Side-chain requirements of a helical minibinder against CbpM

The site on the chaperone modulatory protein CbpM of Pseudohalioglobus sediminis is long, mostly helical and chemically mixed. Leucines alternate with amide and charged side chains, with aspartates toward one end and arginines and phenylalanines toward the other. A binder must cover the nonpolar surface without leaving polar groups buried and unpaired. All structures and binding effects described here were computed, and none was measured.

Target sequence: MNAMELQVSYQELCEYDEIDEAVVLRVVEYNIAAPVTGRDVASWHFRTTDVSWIHKALRLRRDLDIDWIAVATIIDLLKQQQSLAEENRRLRQQLRRFFSE

Starting binder, 85 residues: GKKEEKKEKAEELLEKLLKMAKDIKEDAVDFLEEAKEFFEENGGDDEEKKEAIEDYLKDVIKFLKRLKKAYKILKKSIKKMEDDD

This is the structural model for those sequences.
Amino acid sequence: MNAMELQVSYQELCEYDEIDEAVVLRVVEYNIAAPVTGRDVASWHFRTTDVSWIHKALRLRRDLDIDWIAVATIIDLLKQQQSLAEENRRLRQQLRRFFSE
Amino acid sequence: GKKEEKKEKAEELLEKLLKMAKDIKEDAVDFLEEAKEFFEENGGDDEEKKEAIEDYLKDVIKFLKRLKKAYKILKKSIKKMEDDD
């Protein structure tokens, strides 16, 4: 079972003390997290990896007292780092197939 | 206190940004060395692989530029915290 395939409902997200509707709307607005299903807020579901990003965003905001734009920028950089690392791995695997002979 | 703890967290983030840049640069250099070896040993042109490599490097450069900007902004924030003692 892949952790990225697991989902959390909006209601489950709001069971965390720091997460309410306003926080969820902000993290979606700034693309920190995106619903994978649902036509409205009450029916939204998120990837479990997005829960980690939301918690990291809230921690940054609390610890540094910075606005949502700055938080979103830092989160986006962390996501881009992961994306570049995955692309590097994928390209190296393509090259290594030809080294067998 | 609270201000000192906030400054410490900001400095930790600065260090994290520097490590992100270092790791991405090292990964890109290692990959380029592997790519050079591949093209030397296989002796051919593979435009599809060359284009994919160029796209990756373009994204690395773009990422490093964005990271540098974020680092500069955060460093200014820390300096402001020092002036508010």
């Amino acid at each position: 079972m892949n952790a990225m395939e697991l989902q959390v409902s909006y209601q489950e997200l709001c069971e965390y003390d720091e997460i309410d509707e306003a926080v969820v709307l902000r993290v979606v607005e700034y693309n920190i997290a995106a619903p994978v299903t649902g036509r409205d807020v009450a029916s939204w579901h998120f990837r479990t990896t997005d829960v980690s990003w939301i918690h990291k965003a809230l921690r940054l905001r609390r610890d540094l007292d910075i606005d949502w734009i700055a938080v979103a920028t830092i989160i986006d950089l962390l996501k881009q780092q992961q994306s570049l690392a995955e692309e590097n791995r994928r390209l190296r695997q393509q090259l290594r197939r030809f080294f067998s002979e | 206190g609270k201000k000192e703890e906030k400054k410490e967290k900001a400095e930790e983030l600065l260090e994290k940004l520097l490590k992100m840049a270092k790791d991405i640069k090292e990964d890109a250099v290692d990959f380029l060395e592997e790519a050079k070896e591949f093209f030397e040993e296989n002796g051919g042109d593979d435009e599809e692989k060359k284009e994919a490599i160029e796209d990756y490097l373009k994204d690395v450069i773009k990422f490093l530029k964005r990271l540098k900007k974020a680092y500069k902004i955060l460093k200014k924030s820390i300096k402001k915290m020092e002036d508010d003692d």

Mutations were made only in the binder. Each variant was built from, and compared with, the best design at that point, called the parent.

(1) Mutation of tyrosine 56 to threonine, in helix 2, scored far below the parent. The tyrosine had lain against target Leu84, Glu87, Asn88 and Leu91 and hydrogen-bonded to Asn88, whereas the variant could not be placed reliably on the target. Threonine keeps a hydroxyl but probably lacks the reach and surface to replace the ring. The parent was retained.

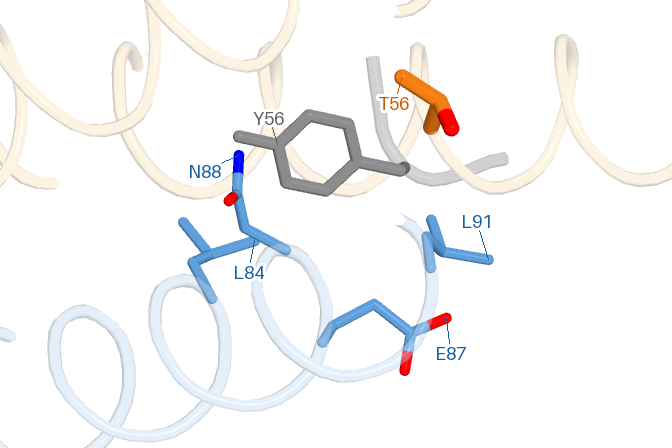
Tyrosine 56 to threonine, overlaid on the parent's pose near target Leu84, Glu87, Asn88 and Leu91, with the old side chain gray, the new one orange and target residues blue. Here and below, any dashes link polar atoms that lie close in one sampled model; only those that persist from model to model count as bonds in the text.

(2) With lysine 49 to aspartate, in helix 2, predicted binding was essentially unchanged. The lysine had rested against target Leu95, and the shorter aspartate only grazed target Phe98. The lysine's contact thus seemed to contribute little. The mutation was not adopted.

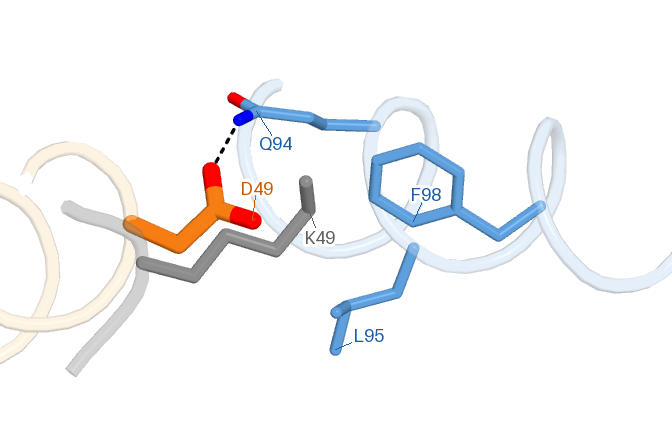
Lysine 49 to aspartate, beside target Gln94, Leu95 and Phe98.

(3) Aspartate 27 to valine, in helix 1, was computed to be unfavorable. A backbone hydrogen bond with target Asn88 gave way to a contact with that residue and a backbone hydrogen bond with target Arg92, while binder Lys49 left target Leu95. A nonpolar side chain may suit these polar neighbors poorly. The parent stood.

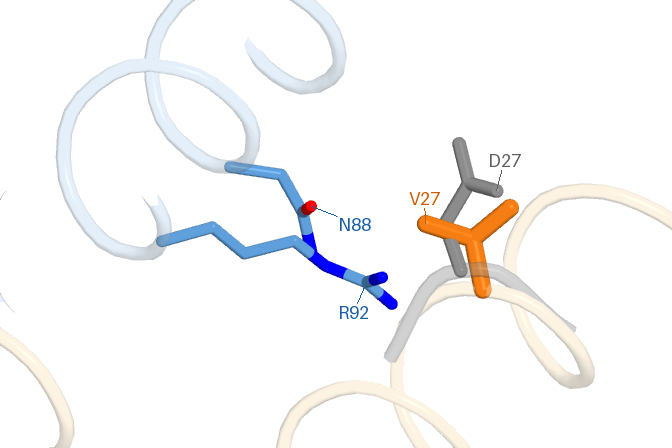
Aspartate 27 to valine, with target Asn88 and Arg92.

(4) Lysine 9 to proline, alanine 28 to glutamate and glutamate 41 to methionine, all in helix 1, had a strongly negative predicted effect. Pro9 touched target Leu64 instead of forming the lysine's salt bridge to target Asp63. Glu28 lost the alanine's faint contact with target Asn88, and binder Asp27 lost its hydrogen bond there, while Met41 stayed against target Phe99. Helix distortion by proline was a plausible cause, but was not tested separately. The variant was discarded.

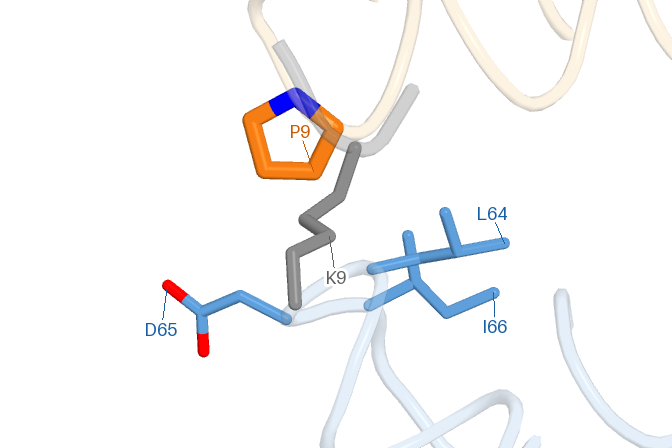
Lysine 9 to proline, with the parent overlaid on the variant's pose near target Leu64, Asp65 and Ile66.

(5) Lysine 6 to arginine and methionine 20 to tyrosine in helix 1, with arginine 66 to methionine in helix 2, scored about level with the parent. Position 6 moved from target Leu64 to Asp63 and Asp65, forming a salt bridge with the latter. Tyr20 kept target Gln81 but lost Leu77 and Leu78. Met66 traded a salt bridge to target Asp76 and a hydrogen bond to Gln80 for contact with Leu77. Elsewhere, binder Ile73 met target Ala70 and Thr73, and binder Asp59 approached the like-charged target Glu87. Gains and losses may have cancelled, and nothing was carried forward.

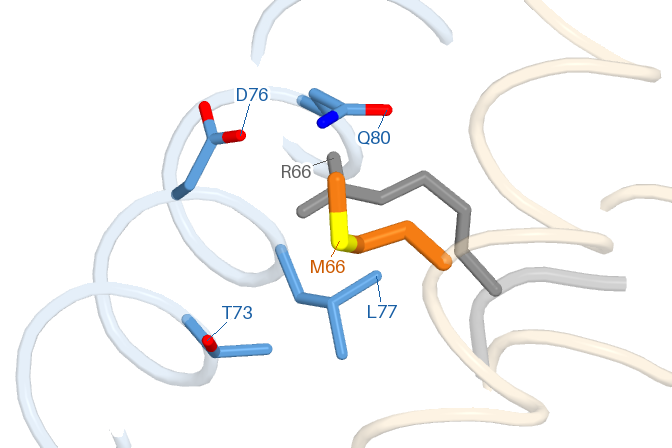
Arginine 66 to methionine, among target Thr73, Asp76, Leu77 and Gln80.

(6) Serine 77 to histidine, in helix 2, improved predicted binding. The serine had made no persistent contact. The histidine hydrogen-bonded to the backbone of target Leu64 and lay against Ile66 in the adjoining loop. Its longer, polar ring apparently bridged a gap that serine could not. This variant became the parent.

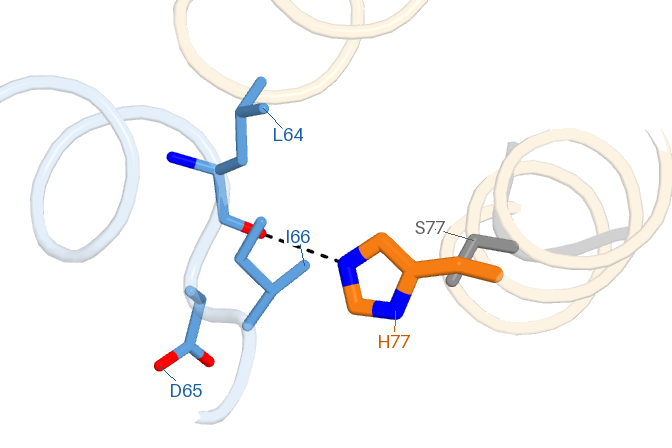
Serine 77 to histidine, next to target Leu64, Asp65 and Ile66.

(7) Phenylalanine 38 to leucine in helix 1, with valine 60 to histidine and phenylalanine 63 to methionine in helix 2, was far inferior by the score. In the parent, Phe38 covered target Leu95, Phe98 and Phe99, Val60 met target Leu84, and Phe63 spanned target Leu77, Gln80, Gln81 and Leu84. No dependable binding arrangement emerged for the variant. Losing two rings and placing a polar group beside a leucine could each have contributed. The variant was rejected.

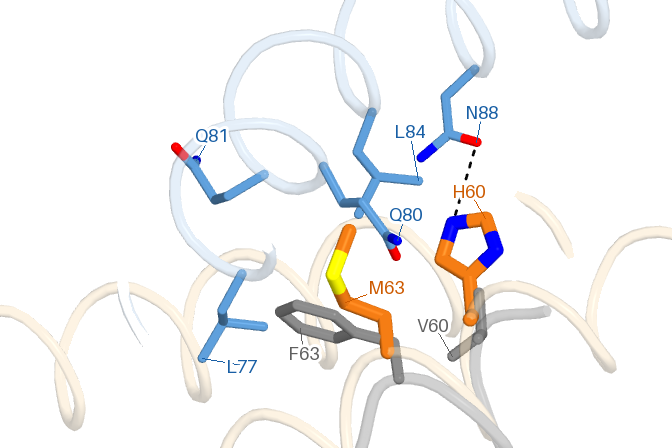
Phenylalanine 63 to methionine and valine 60 to histidine, with target Leu77, Gln80, Gln81, Leu84 and Asn88.

(8) For aspartate 27 to tryptophan and aspartate 30 to glutamate in helix 1, with lysine 49 to glutamate in helix 2, predicted binding was reduced. Trp27 kept the backbone hydrogen bond with target Asn88 and added contact with Ala85. Glu30 turned a marginal contact with target Arg92 into a salt bridge, and Glu49 remained against target Leu95. These contacts did not explain the decline, although position 27 had again lost its aspartate, as in variant 3. The parent was kept.

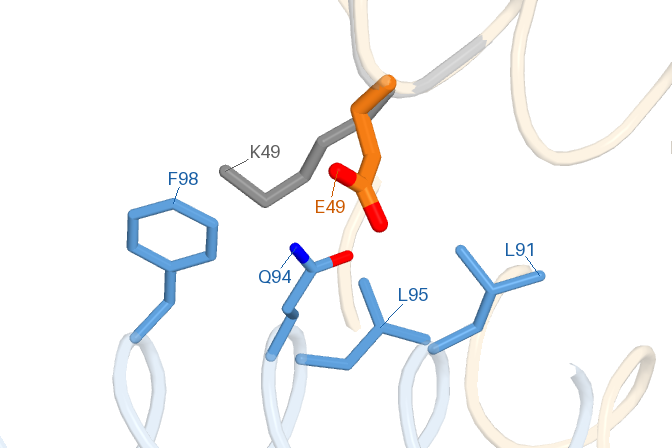
Lysine 49 to glutamate, near target Leu91, Gln94, Leu95 and Phe98.

(9) Phenylalanine 38 to tryptophan in helix 1, with phenylalanine 63 to asparagine and leucine 67 to aspartate in helix 2, was computed to be highly unfavorable. The position of the binder became uncertain. Asn63 and Asp67 put polar groups where the parent had covered or brushed target Leu77, probably at a cost in desolvation. Trp38 may also have fitted the patch around target Phe98 less well. None was retained.

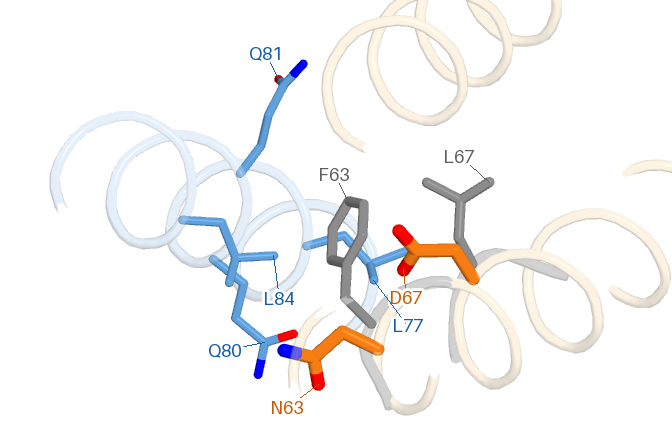
Phenylalanine 63 to asparagine and leucine 67 to aspartate, overlaid on the parent's pose near target Leu77, Gln80, Gln81 and Leu84.

(10) Phenylalanine 31 to leucine in helix 1, with lysine 49 to aspartate and isoleucine 73 to lysine in helix 2, scored above the parent. Leu31 kept target Leu91 and Arg92 but released Leu95, which binder Phe39 now reached. Asp49 exchanged contact with target Leu95 for a salt bridge to Arg97. Position 73 had no lasting contact before or after. Repacking and charge pairing may both have helped, but no single mutation could be credited, and Asp49 alone had been neutral in variant 2. All three passed into the new parent.

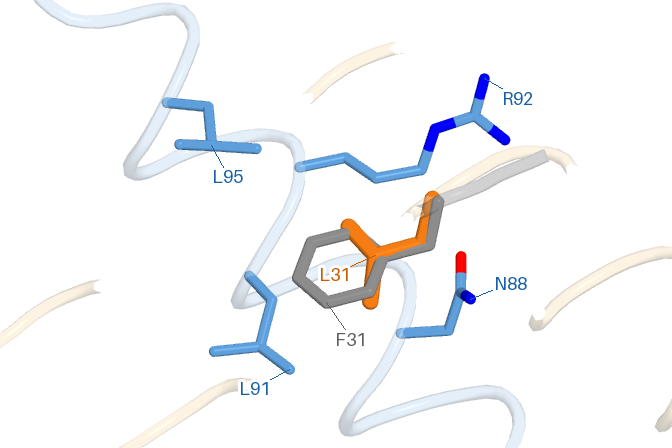
Phenylalanine 31 to leucine, with target Asn88, Leu91, Arg92 and Leu95.

(11) The predicted effect of leucine 13 to phenylalanine, methionine 20 to alanine and phenylalanine 39 to tyrosine, all in helix 1, was about neutral. Phe13 added target Leu60 and Leu64 to the existing contact with Ile74. Ala20 gave up target Leu77 and Leu78 and scarcely reached Gln81, while Tyr39 stayed on target Leu95. Binder Leu74 gained target Leu64, and binder Lys6 lost target Asp63. Added burial at position 13 possibly offset the loss at position 20. The parent remained.

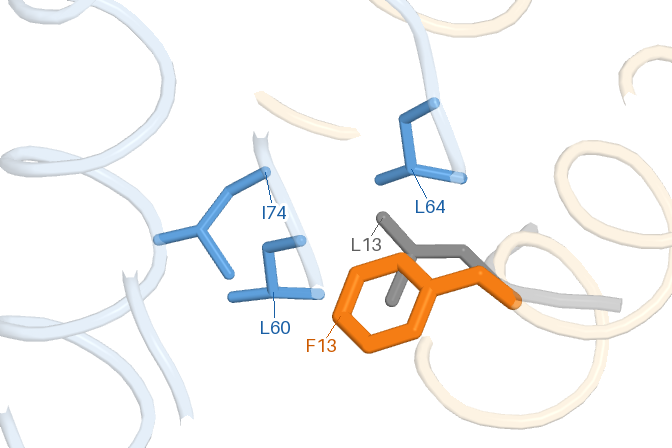
Leucine 13 to phenylalanine, facing target Leu60, Leu64 and Ile74.

(12) Aspartate 27 to valine in helix 1, with alanine 52 to aspartate and tyrosine 56 to threonine in helix 2, greatly reduced predicted binding. The complex could not be modelled with confidence. Val27 and Thr56, which replaced partners of target Asn88, had each been unfavorable alone. Asp52 put a charge where alanine had skimmed target Leu91, but its share of the loss was unknown. The variant was dropped.

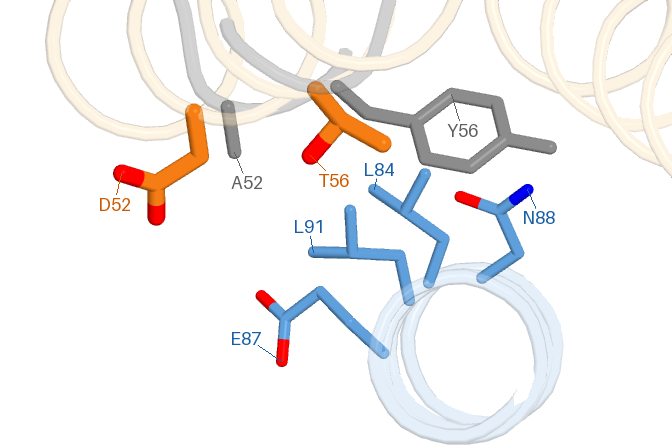
Tyrosine 56 to threonine and alanine 52 to aspartate, with target Leu84, Glu87, Asn88 and Leu91.

(13) Aspartate 30 to phenylalanine and glutamate 34 to lysine in helix 1, with phenylalanine 63 to glutamate in helix 2, scored far below the parent. No trustworthy placement was obtained. Glu34 had formed salt bridges with target Arg92 and Arg96, which would be expected to repel lysine, and Phe30 removed another acid near Arg92. Glu63 substituted a charge for the ring between target Leu77 and Leu84. These effects could not be separated, and the parent was retained.

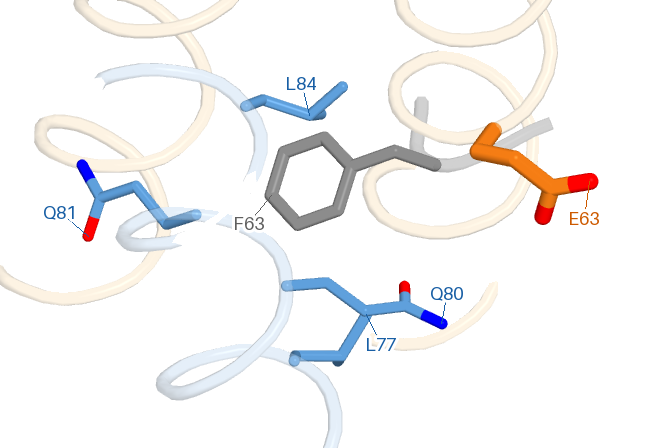
Phenylalanine 63 to glutamate, overlaid on the parent's pose near target Leu77, Gln80, Gln81 and Leu84.

(14) Isoleucine 24 to aspartate, in helix 1, had a large negative predicted effect. The isoleucine had fitted against target Gln81 and Leu84, and its replacement left the binding geometry unresolved. A short carboxylate probably could neither cover the leucine nor find a countercharge there. The mutation was rejected.

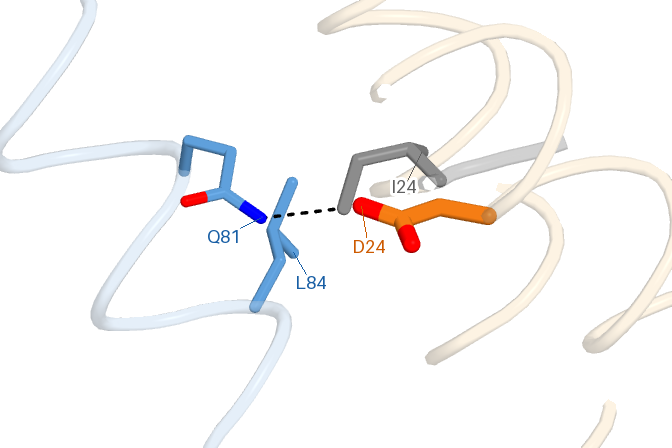
Isoleucine 24 to aspartate, beside target Gln81 and Leu84.

(15) Alanine 70 to leucine, in helix 2, left predicted binding about the same. Alanine had only skirted target Thr73 and Leu77, whereas leucine engaged both, along with Ile74. Meanwhile, the salt bridge from binder Asp49 to target Arg97 disappeared. The site evidently had room for a larger nonpolar group, but with no net gain the parent was kept.

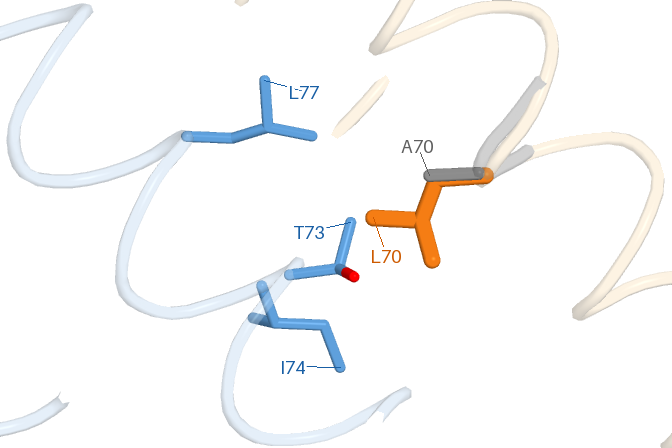
Alanine 70 to leucine, against target Thr73, Ile74 and Leu77.

(16) Leucine 13 to valine and phenylalanine 38 to isoleucine in helix 1, with tyrosine 56 to threonine in helix 2, was greatly inferior by the score. Position 13 shifted from target Ile74 to Leu64, Ile38 preserved contact with target Leu95, Phe98 and Phe99, and binder Leu31 gained target Asn88. Thr56 reached only target Leu91, losing Leu84, Glu87 and the hydrogen bond to Asn88. Given variant 1, this loss could have sufficed, though the other mutations may have added to it. The variant was not kept.

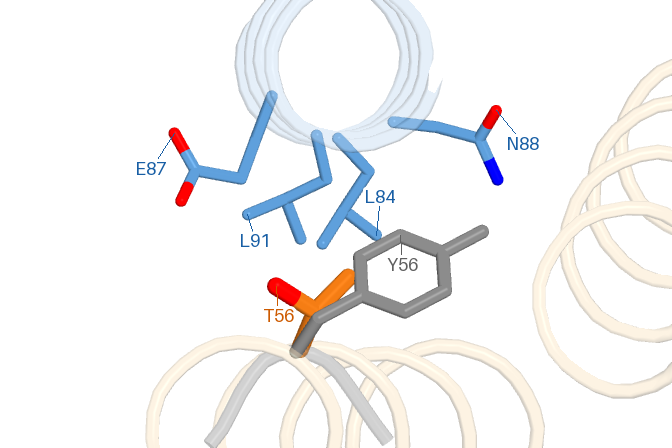
Tyrosine 56 to threonine, with target Leu84, Glu87, Asn88 and Leu91.

The best design was variant 10, which scored above the starting binder and had a confidently predicted interface. It carried serine 77 to histidine, phenylalanine 31 to leucine, lysine 49 to aspartate and isoleucine 73 to lysine.

Final sequence: GKKEEKKEKAEELLEKLLKMAKDIKEDAVDLLEEAKEFFEENGGDDEEDKEAIEDYLKDVIKFLKRLKKAYKKLKKHIKKMEDDD

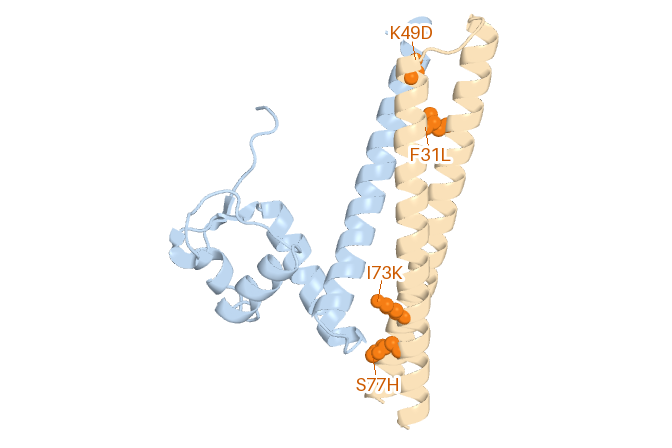
The final complex, with the target pale blue, the binder pale orange and side chains that differ from the start as orange spheres.

The predictions favored nonpolar cover along the target's leucines, with polar partners alongside. Single mutations gave the firmest evidence, supporting a large, hydrogen-bonding ring at binder position 56 for target Leu84, Asn88 and Leu91, and a hydrophobic residue at 24 for target Leu84. They also supported histidine at 77 for the backbone of target Leu64, and aspartate over valine at 27. Combined mutations suggested, less firmly, keeping Phe63 and Val60 over target Leu77 and Leu84, and Phe38 at the patch formed by target Leu95, Phe98 and Phe99. Binder positions 13, 20, 49 and 70 appeared more tolerant.

The favored design paired binder Lys9 and Arg66 with target Asp63 and Asp76, and binder Glu34, Asp46 and Asp49 with the target's terminal arginines, although not every salt bridge appeared necessary. The predictions argued against shortening Tyr56 to threonine or placing a charge against target Leu84. More tentatively, they disfavored polar groups at position 63, proline in helix 1 and positive charge facing target Arg92 and Arg96. Additional contacts did not by themselves ensure better predicted binding.